Changing a minibinder against a Haliscomenobacter cohesin region

The target is the cohesin region of a cellulosome anchoring protein from Haliscomenobacter.

Target sequence: MKMYLRTIFFAFGLMLFSLTGIAQSTAITLKAEKKTASTGSKVCVNISVDNFNKMLATQYSLRWDPKVLEYTGVQGFKLPFLSKDNFGLVGIKKGFLTLVWIENNLLGADLPSGSTMYQVCFTVKGKAGSSSNISFSSSPTPFEAVNNKEQLAKVSVVNGSVTVK

Starting binder: RLSERERQEAVKELKEAWREFQEMLEEMLERGEVDDEELRRKFREFFKFFREFVFEMAREAKR

Folding the sequences together gives this model.
């Protein structure tokens, strides 16, 4: 019998912890690639990171213009324990993708700065001369990054784009 | 202090909750029961649960 998520939310949502004075660590930087592609072609955009040290979990939203780009998938997973199951697809027709990732051993994962975490792929449906941002967003999934010392890391972003030629 | 097995089981439960959350949202959208504001509220509630779970598990693992 399936467990309904409402039961889980009710139990945990009512047990709010008031945390004050949470320590902050060095910001991680999420980066999306800038690409040029022709109408009708497939394009994959690298999503990379700086300062990803001993990270336990991260979450965020990725947004694009659905009139210009049609989501086709995620691939090229380099972050440990990352797979398609970590991505929420309910919003892809509205031009958003959500990511929720946890390091399965709860020990913390490292990626060298500049490392790719994954690629997001699209079919280009915009006309030549149009473009779409590839933007990190706190909506609907808020930015979170947590290291293995229970510290919140600030999240900085470098947005990317696909320009249609 | 949580054992490796206990941590892995807890992470498995979190991944299952995420999958169930996505199924619930798909069902609600299919029935036309959710507008954009309610969708955002549901995501906020889920990620609040997720954040609290990760912090609790990280504290238990450090003990």
């Amino acid at each position: 019998m399936k467990m309904y998520l409402r039961t889980i939310f009710f139990a945990f949502g009512l047990m709010l912890f008031s945390l004050t004075g949470i320590a902050q660590s060095t910001a991680i930087t999420l980066k999306a690639e800038k690409k040029t592609a022709s109408t009708g072609s497939k394009v994959c955009v690298n999503i990379s990171v700086d300062n990803f040290n001993k990270m336990l979990a991260t979450q965020y939203s990725l947004r694009w213009d659905p009139k210009v780009l049609e989501y086709t998938g995620v691939q090229g997973f380099k972050l440990p324990f990352l797979s398609k199951d970590n991505f929420g697809l309910v919003g892809i027709k509205k031009g958003f993708l959500t990511l929720v990732w946890i390091e399965n051993n709860l020990l913390g994962a490292d990626l060298p700065s500049g490392s790719t975490m994954y690629q997001v792929c699209f079919t280009v449906k915009g006309k030549a001369g149009s473009s779409s941002n590839i933007s990190f967003s706190s909506s609907p999934t808020p930015f979170e990054a947590v290291n293995n010392k229970e510290q919140l890391a600030k999240v900085s972003v470098v947005n990317g784009s696909v320009t249609v030629k | 202090r949580l054992s490796e097995r206990e941590r892995q089981e807890a992470v498995k439960e979190l991944k299952e909750a995420w999958r169930e959350f996505q199924e619930m949202l798909e069902e609600m959208l299919e029935r036309g029961e959710v507008d954009d504001e309610e969708l955002r509220r549901k995501f906020r509630e889920f990620f609040k649960f997720f954040r609290e779970f990760v912090f609790e598990m990280a504290r238990e693992a450090k003990r």

Every structure and binding outcome here is computed, and nothing has been measured.

Trial 1: carrying E52K and F55M, the binder is predicted to attach about as firmly as the incumbent, the best design so far, which for now is the starting one. Both replacements are in its second helix. E52 only grazes the target's F12 and M15, and K52 finds no steady partner. M55 keeps the phenylalanine's contact with the target's V146 but loses L152, and the pose shifts. Neither is kept.

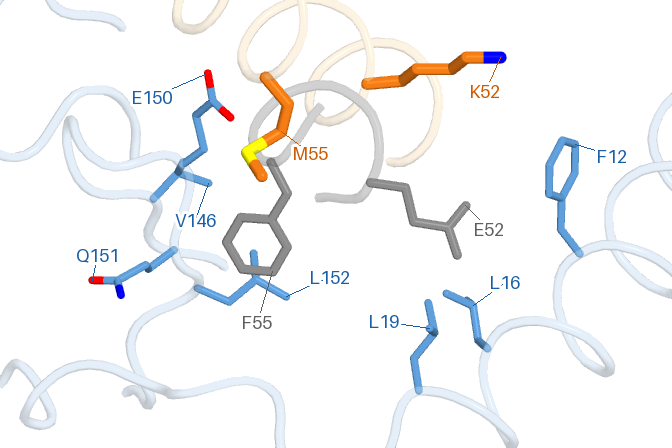
F55M and E52K near the target's F12, V146 and L152, with old side chains gray, new ones orange and target residues blue. Each close-up shows one of several predicted models, with close polar atoms joined by dashes; only those that persist from model to model count as bonds in the text.

Trial 2 assesses L14M and E23D, both in the first helix, and the modelled binder performs like the incumbent. L14 brushes the target's I102, while M14 has no lasting contact, and neither acid at position 23 engages the target. The binder's V54 picks up the target's V146 without evident benefit, and the pair is dropped.

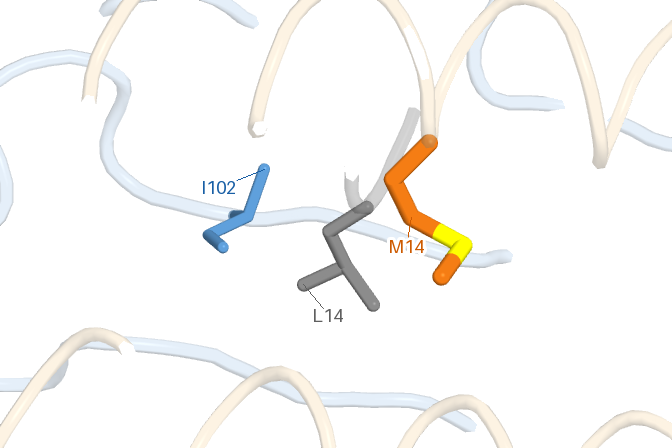
L14M beside the target's I102.

Trial 3, F21L with A58G, is predicted to be roughly affinity-neutral. F21 in the first helix has no steady target contact, and A58 in the second lies at the edge of the target's L56 and E150. The variant's placement is too uncertain to say what the new residues do, so the incumbent stays.

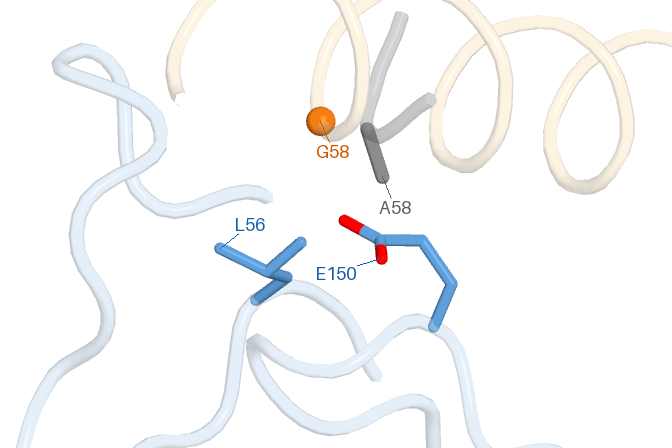
A58G with the target's L56 and E150.

Trial 4: swap in Q22K and M57I and the binder is expected to bind much like the incumbent. Q22 skims a target loop, where K22 hydrogen-bonds to the backbone of D85 and F87 and rests on G88. I57 sits closer against the target's L106 than methionine does. However, the pose moves and the binder's K15 loses its hydrogen bond to the target's N104, which may cancel the gains. Neither is kept.

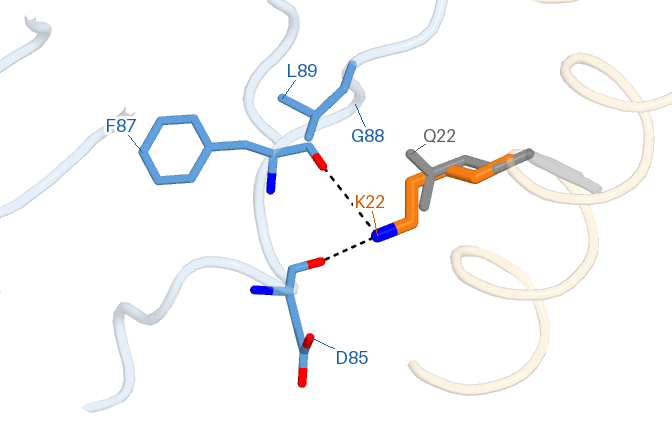
Q22K at the target's D85, F87, G88 and L89.

Trial 5 looks at F43L and F55V, and the prediction is no real change in binding. Of the target's V90, T98 and P140, position 43 keeps only P140, while position 55 keeps V146 and gives up L152. Elsewhere, binder residues K15, R44 and F53 gain contacts with the target's I102, P142 and F12, respectively. These two aromatic rings appear dispensable, but the incumbent stands.

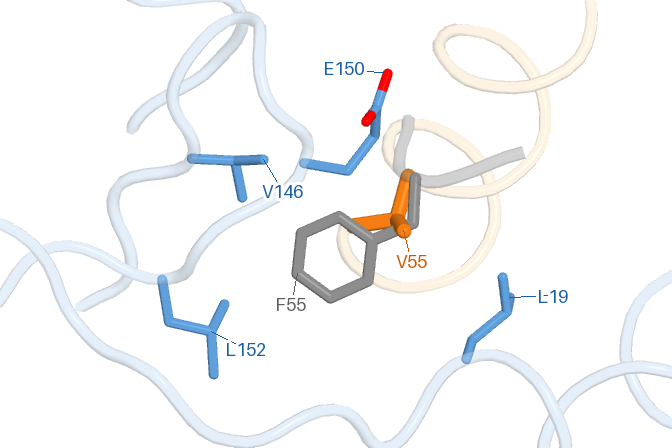
F55V near the target's V146 and L152.

Trial 6: with E45W and E52Q in the second helix, the binder should attach with about equal firmness, by prediction. E45 has no regular partner on the target, and E52 only fringes the target's F12 and M15. The new complex cannot be modelled reliably, which leaves the roles of tryptophan and glutamine unknown. Both are set aside.

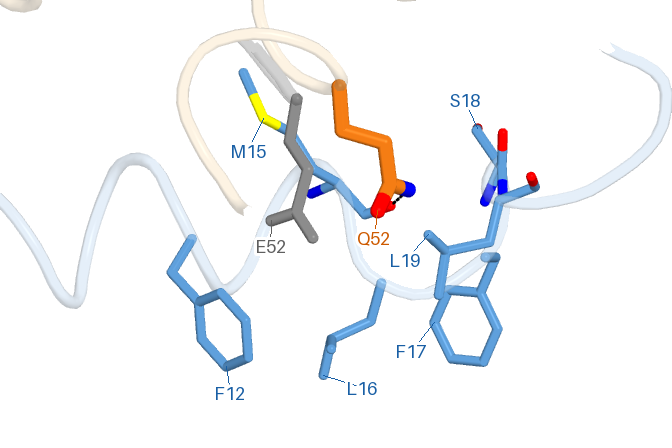
E52Q near the target's F12 and M15.

Trial 7 assesses E4D and A17I in the first helix, and the computed result is level with the incumbent. E4 makes no steady contact, and A17 just reaches the target's I8. Again the variant has no trustworthy pose, so there is no telling whether the larger isoleucine fits against that residue. Neither carries forward.

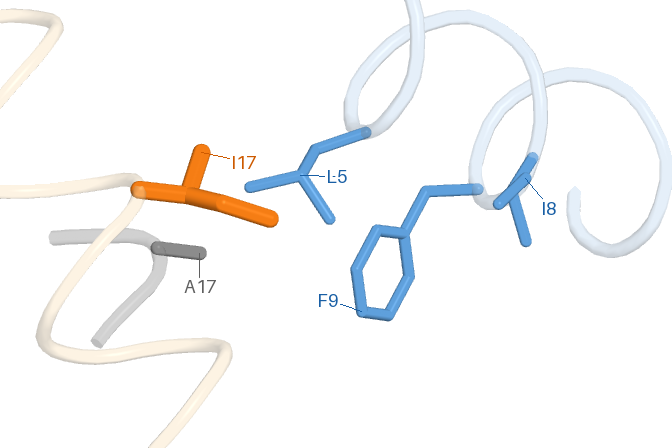
A17I with the target's L5, I8 and F9.

Trial 8, R40E alone, is predicted to be affinity-enhancing. In the second helix, R40 rests on the target's P140 but puts a positive charge close to the target's R63. Glutamate keeps the proline contact and adds a hydrogen bond to the target's S139. Relief of the charge repulsion, helped by that bond, is the likely explanation. This becomes the incumbent.

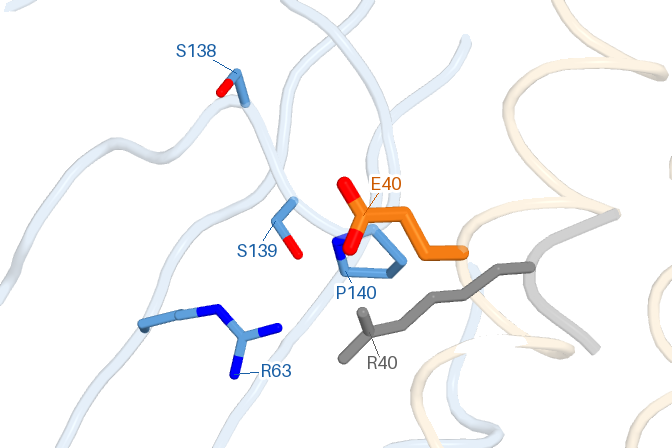
R40E among the target's R63, S139 and P140.

Trial 9: swap in Q22N and the result is a stronger predicted binder. In the incumbent, Q22 lies against the target's G88, whereas the shorter asparagine only brushes G88, L89, V90 and T98. Nearby, the binder's W18 moves its hydrogen bond from the backbone of the target's D85 to that of N86 and gains contact with T98. The binder's A58 also meets the target's E150. The shorter side chain may let the tryptophan settle better. Q22N is kept.

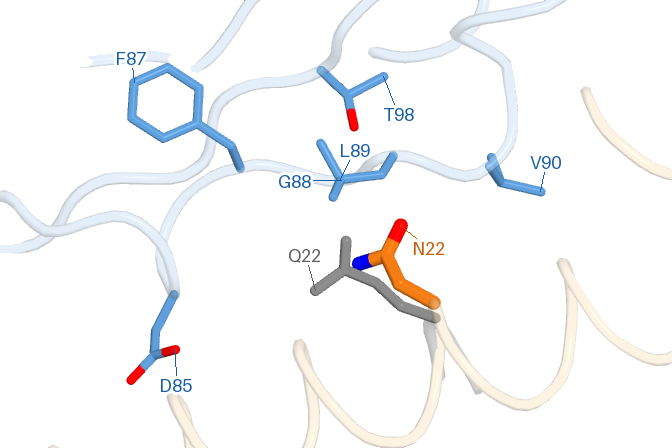
Q22N beside the target's G88, L89, V90 and T98.

Trial 10 looks at W18F, and the predicted call is reduced binding. W18, in the first helix, lies against the target's N86, T98 and V100 and hydrogen-bonds to the N86 backbone. Phenylalanine still touches N86 and V100, plus F87 and G88, but loses T98 and has no ring NH to donate. The missing bond and smaller ring probably account for the drop, and tryptophan stays.

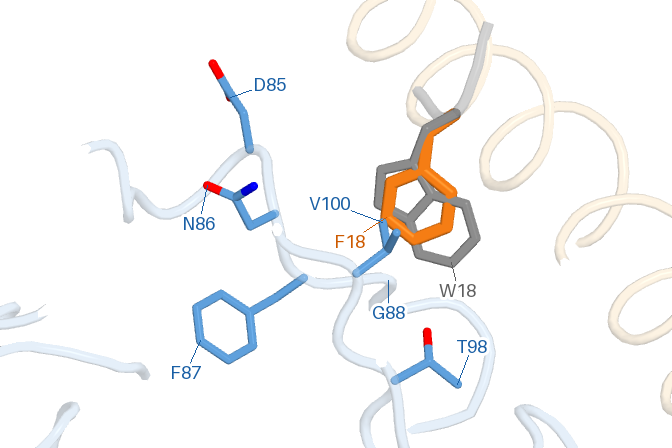
W18F near the target's N86, T98 and V100, with the old binder overlaid on the new pose.

Trial 11: carrying L14I and A58G, the binder is predicted to attach more firmly. Both positions actually lose contact, as I14 gives up the leucine's faint touch on the target's I102 and G58 only skims the target's L56 and E150. Elsewhere the binder's K15 gains packing against I102, and its K62 forms a salt bridge with E150. The benefit may be indirect, and neither replacement can take the credit alone. Both are kept.

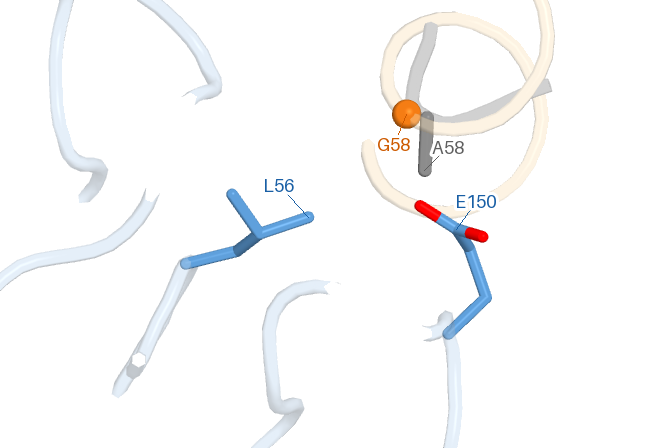
A58G by the target's L56 and E150, with the old binder overlaid on the new pose.

Trial 12 assesses E52L and K62R, and predicted binding is comparable to the incumbent's. L52 settles against the target's M15, a greasy neighbor that glutamate hardly reaches. At the end of the second helix, R62 preserves the salt bridge to the target's E150 but lacks the lysine's hydrogen bond to the N148 backbone. A small gain may offset a small loss, and neither is retained.

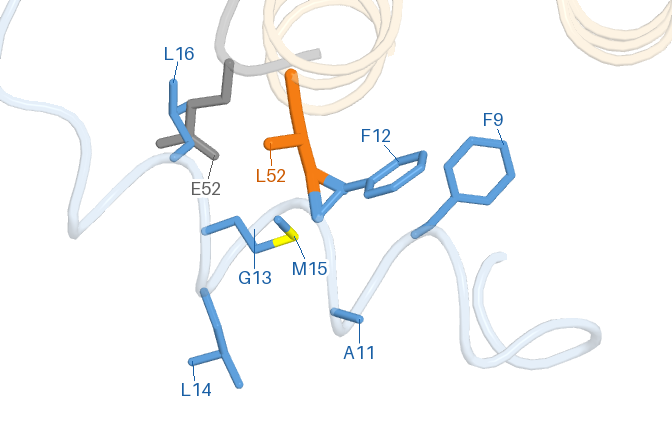
E52L near the target's F12, M15 and L16.

Trial 13, V11A, is predicted to be strongly affinity-reducing. From the first helix, valine nestles against the target's I102, N104 and L106, while alanine reaches only N104. The binder's K15 loses its I102 contact and N104 hydrogen bond, bonding to the target's F81 backbone instead, and its F53 also leaves I102. Valine seems to fill a hydrophobic spot that holds its neighbors in place, and it stays.

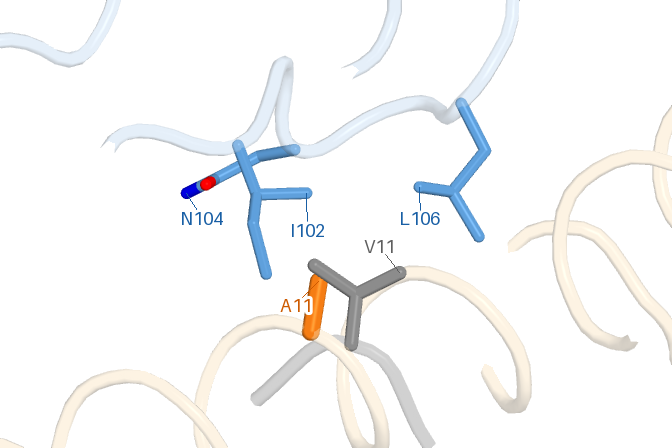
V11A against the target's I102, N104 and L106.

Trial 14: swap in R19V and F55I and the binder ends up stronger in the prediction. In the first helix, V19 sits against the target's D85, which arginine only grazes despite its complementary charge. I55 keeps the target's E150 and trades V146 and L152 for I22. Earlier pairs with methionine or valine at position 55 came out level, so simply losing the ring may not be the explanation, and the two effects cannot be separated. Both carry forward.

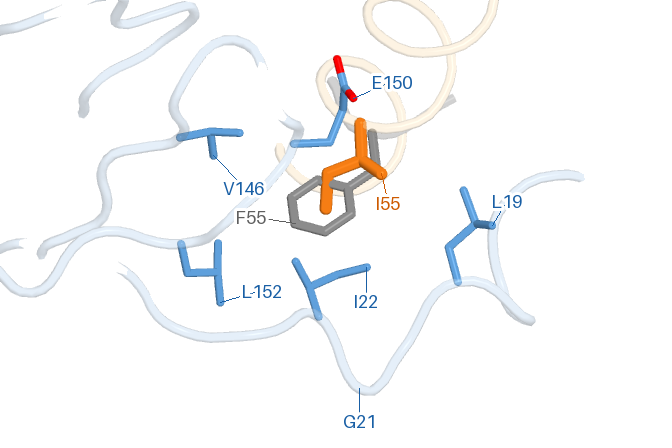
F55I near the target's I22, V146, E150 and L152.

Trial 15 looks at E13P and L39F, and the prediction is reduced binding. P13 loses the glutamate's contact with the target's I8, while F39 touches the same target residues as leucine, V90 and F96. The binder's first turns gain contacts with the target's N105, but its N22, F53 and M57 come away from G88, I102 and L106, respectively. Proline lacks a backbone NH and could distort the first helix, although the bulkier F39 may contribute too. The incumbent stays.

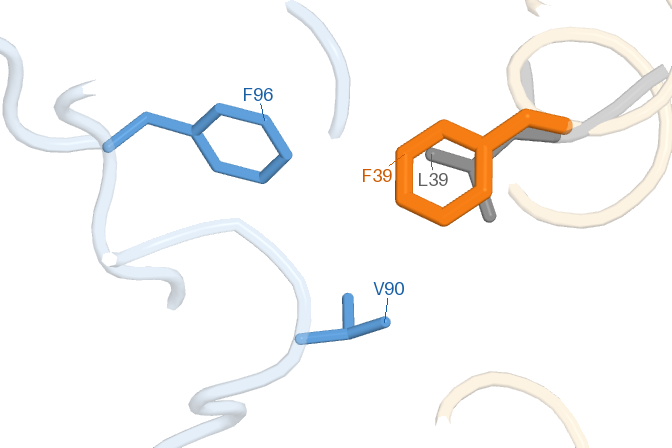
L39F at the target's V90 and F96, with the old binder overlaid on the new pose.

Trial 16: carrying K15A, the binder is expected to attach far less firmly. The lysine lies along the target's I102 and hydrogen-bonds to N104, work suited to a long carbon chain with a polar tip. Alanine does neither, and the binder's F53 loses I102 as well. As with V11A, disturbing this patch appears costly, so lysine stays.

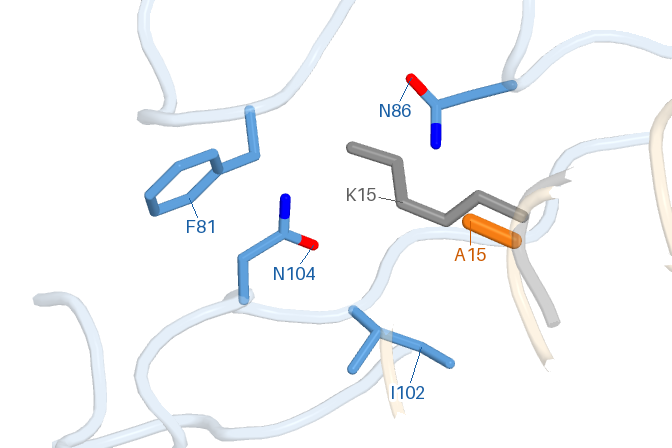
K15A near the target's I102 and N104.

Trial 17 assesses F43I and F47G, and the modelled binder outperforms the incumbent. I43 keeps the target's P140 and exchanges V90 and T98 for F96 and T141. G47 gives up the ring's packing on the target's Q59, T141 and P142, but its backbone hydrogen-bonds to Q59. The binder's F50 gains the target's W101 and I102, and its D36 gains packing on K94, though its L39 loses F96. Less bulk may let the second helix sit closer, but neither replacement is tested alone. Both are kept.

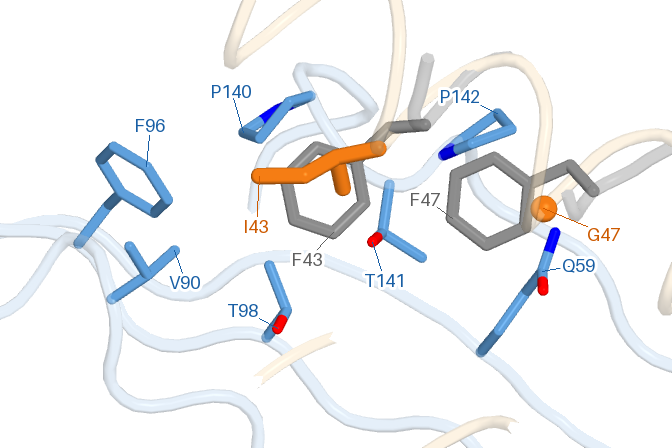
F43I and F47G near the target's Q59, F96, P140, T141 and P142.

Trial 18, W18F on the current incumbent, is predicted to be strongly affinity-reducing. As in trial 10, phenylalanine loses the target's T98 and the hydrogen bond to the N86 backbone, while picking up F87 and G88. This time the binder's L29 also parts from the target's V90, which may help explain the larger penalty. Tryptophan stays.

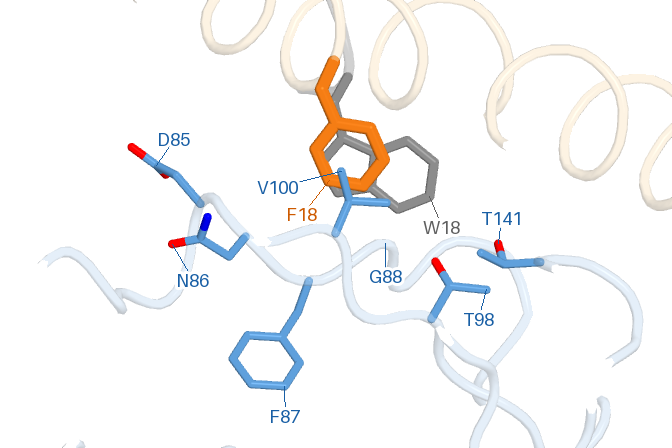
W18F among the target's N86, F87, G88, T98 and V100.

Trial 19: swap in E30R and K62R and predicted binding ends up about the same as the incumbent's. Position 30 has no steady target contact with either charge. R62 again holds the salt bridge to the target's E150 and loses the N148 backbone bond. The binder's Q8 gains a hydrogen bond to the target's N105, while its K15, F50 and M57 lose packing on N104, W101 and L106, respectively. Neither is kept.

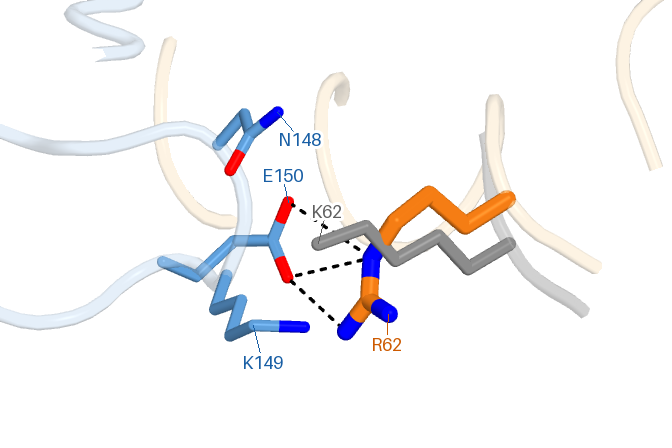
K62R with the target's N148, K149 and E150.

The best design overall is the one from trial 17, carrying L14I, R19V, Q22N, R40E, F43I, F47G, F55I and A58G. It is predicted to bind far better than the start, with a confidently modelled interface.

Final binder: RLSERERQEAVKEIKEAWVEFNEMLEEMLERGEVDDEELERKIREFGKFFREFVIEMGREAKR

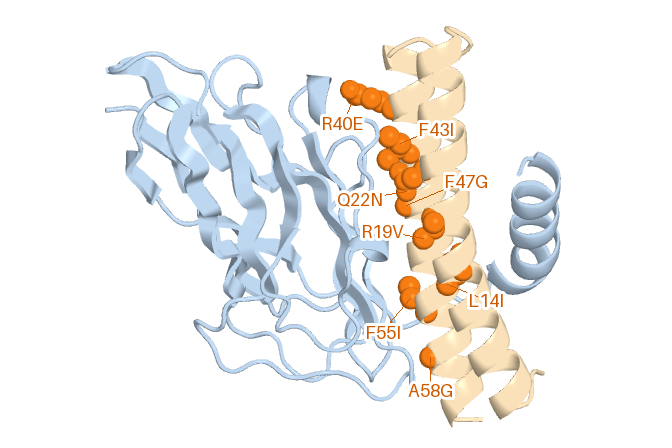
The final complex, with the target pale blue, the binder pale orange and side chains that differ from the start as orange spheres.

The predictions most clearly favor three residues on the binder's first helix. Position 11 wants hydrophobic bulk such as valine against the target's I102 and L106. Position 15 wants lysine's reach across I102 to N104, and position 18 wants tryptophan, to cover T98 and V100 while bonding to the N86 backbone. Asparagine is favored over glutamine at nearby position 22.

On the second helix, they favor glutamate at 40, which in the final model forms a salt bridge with the target's R63. Lysine or arginine at 62 can pair with the target's E150. The binder's F50, F53 and V54 add hydrophobic packing around the target's I102, though none is varied here. Smaller residues at 43, 47, 55 and 58 are favored only in the combinations tried.

The predictions argue against arginine facing the target's R63, alanine at binder position 11 or 15, phenylalanine at 18, and the pairing of proline at 13 with phenylalanine at 39.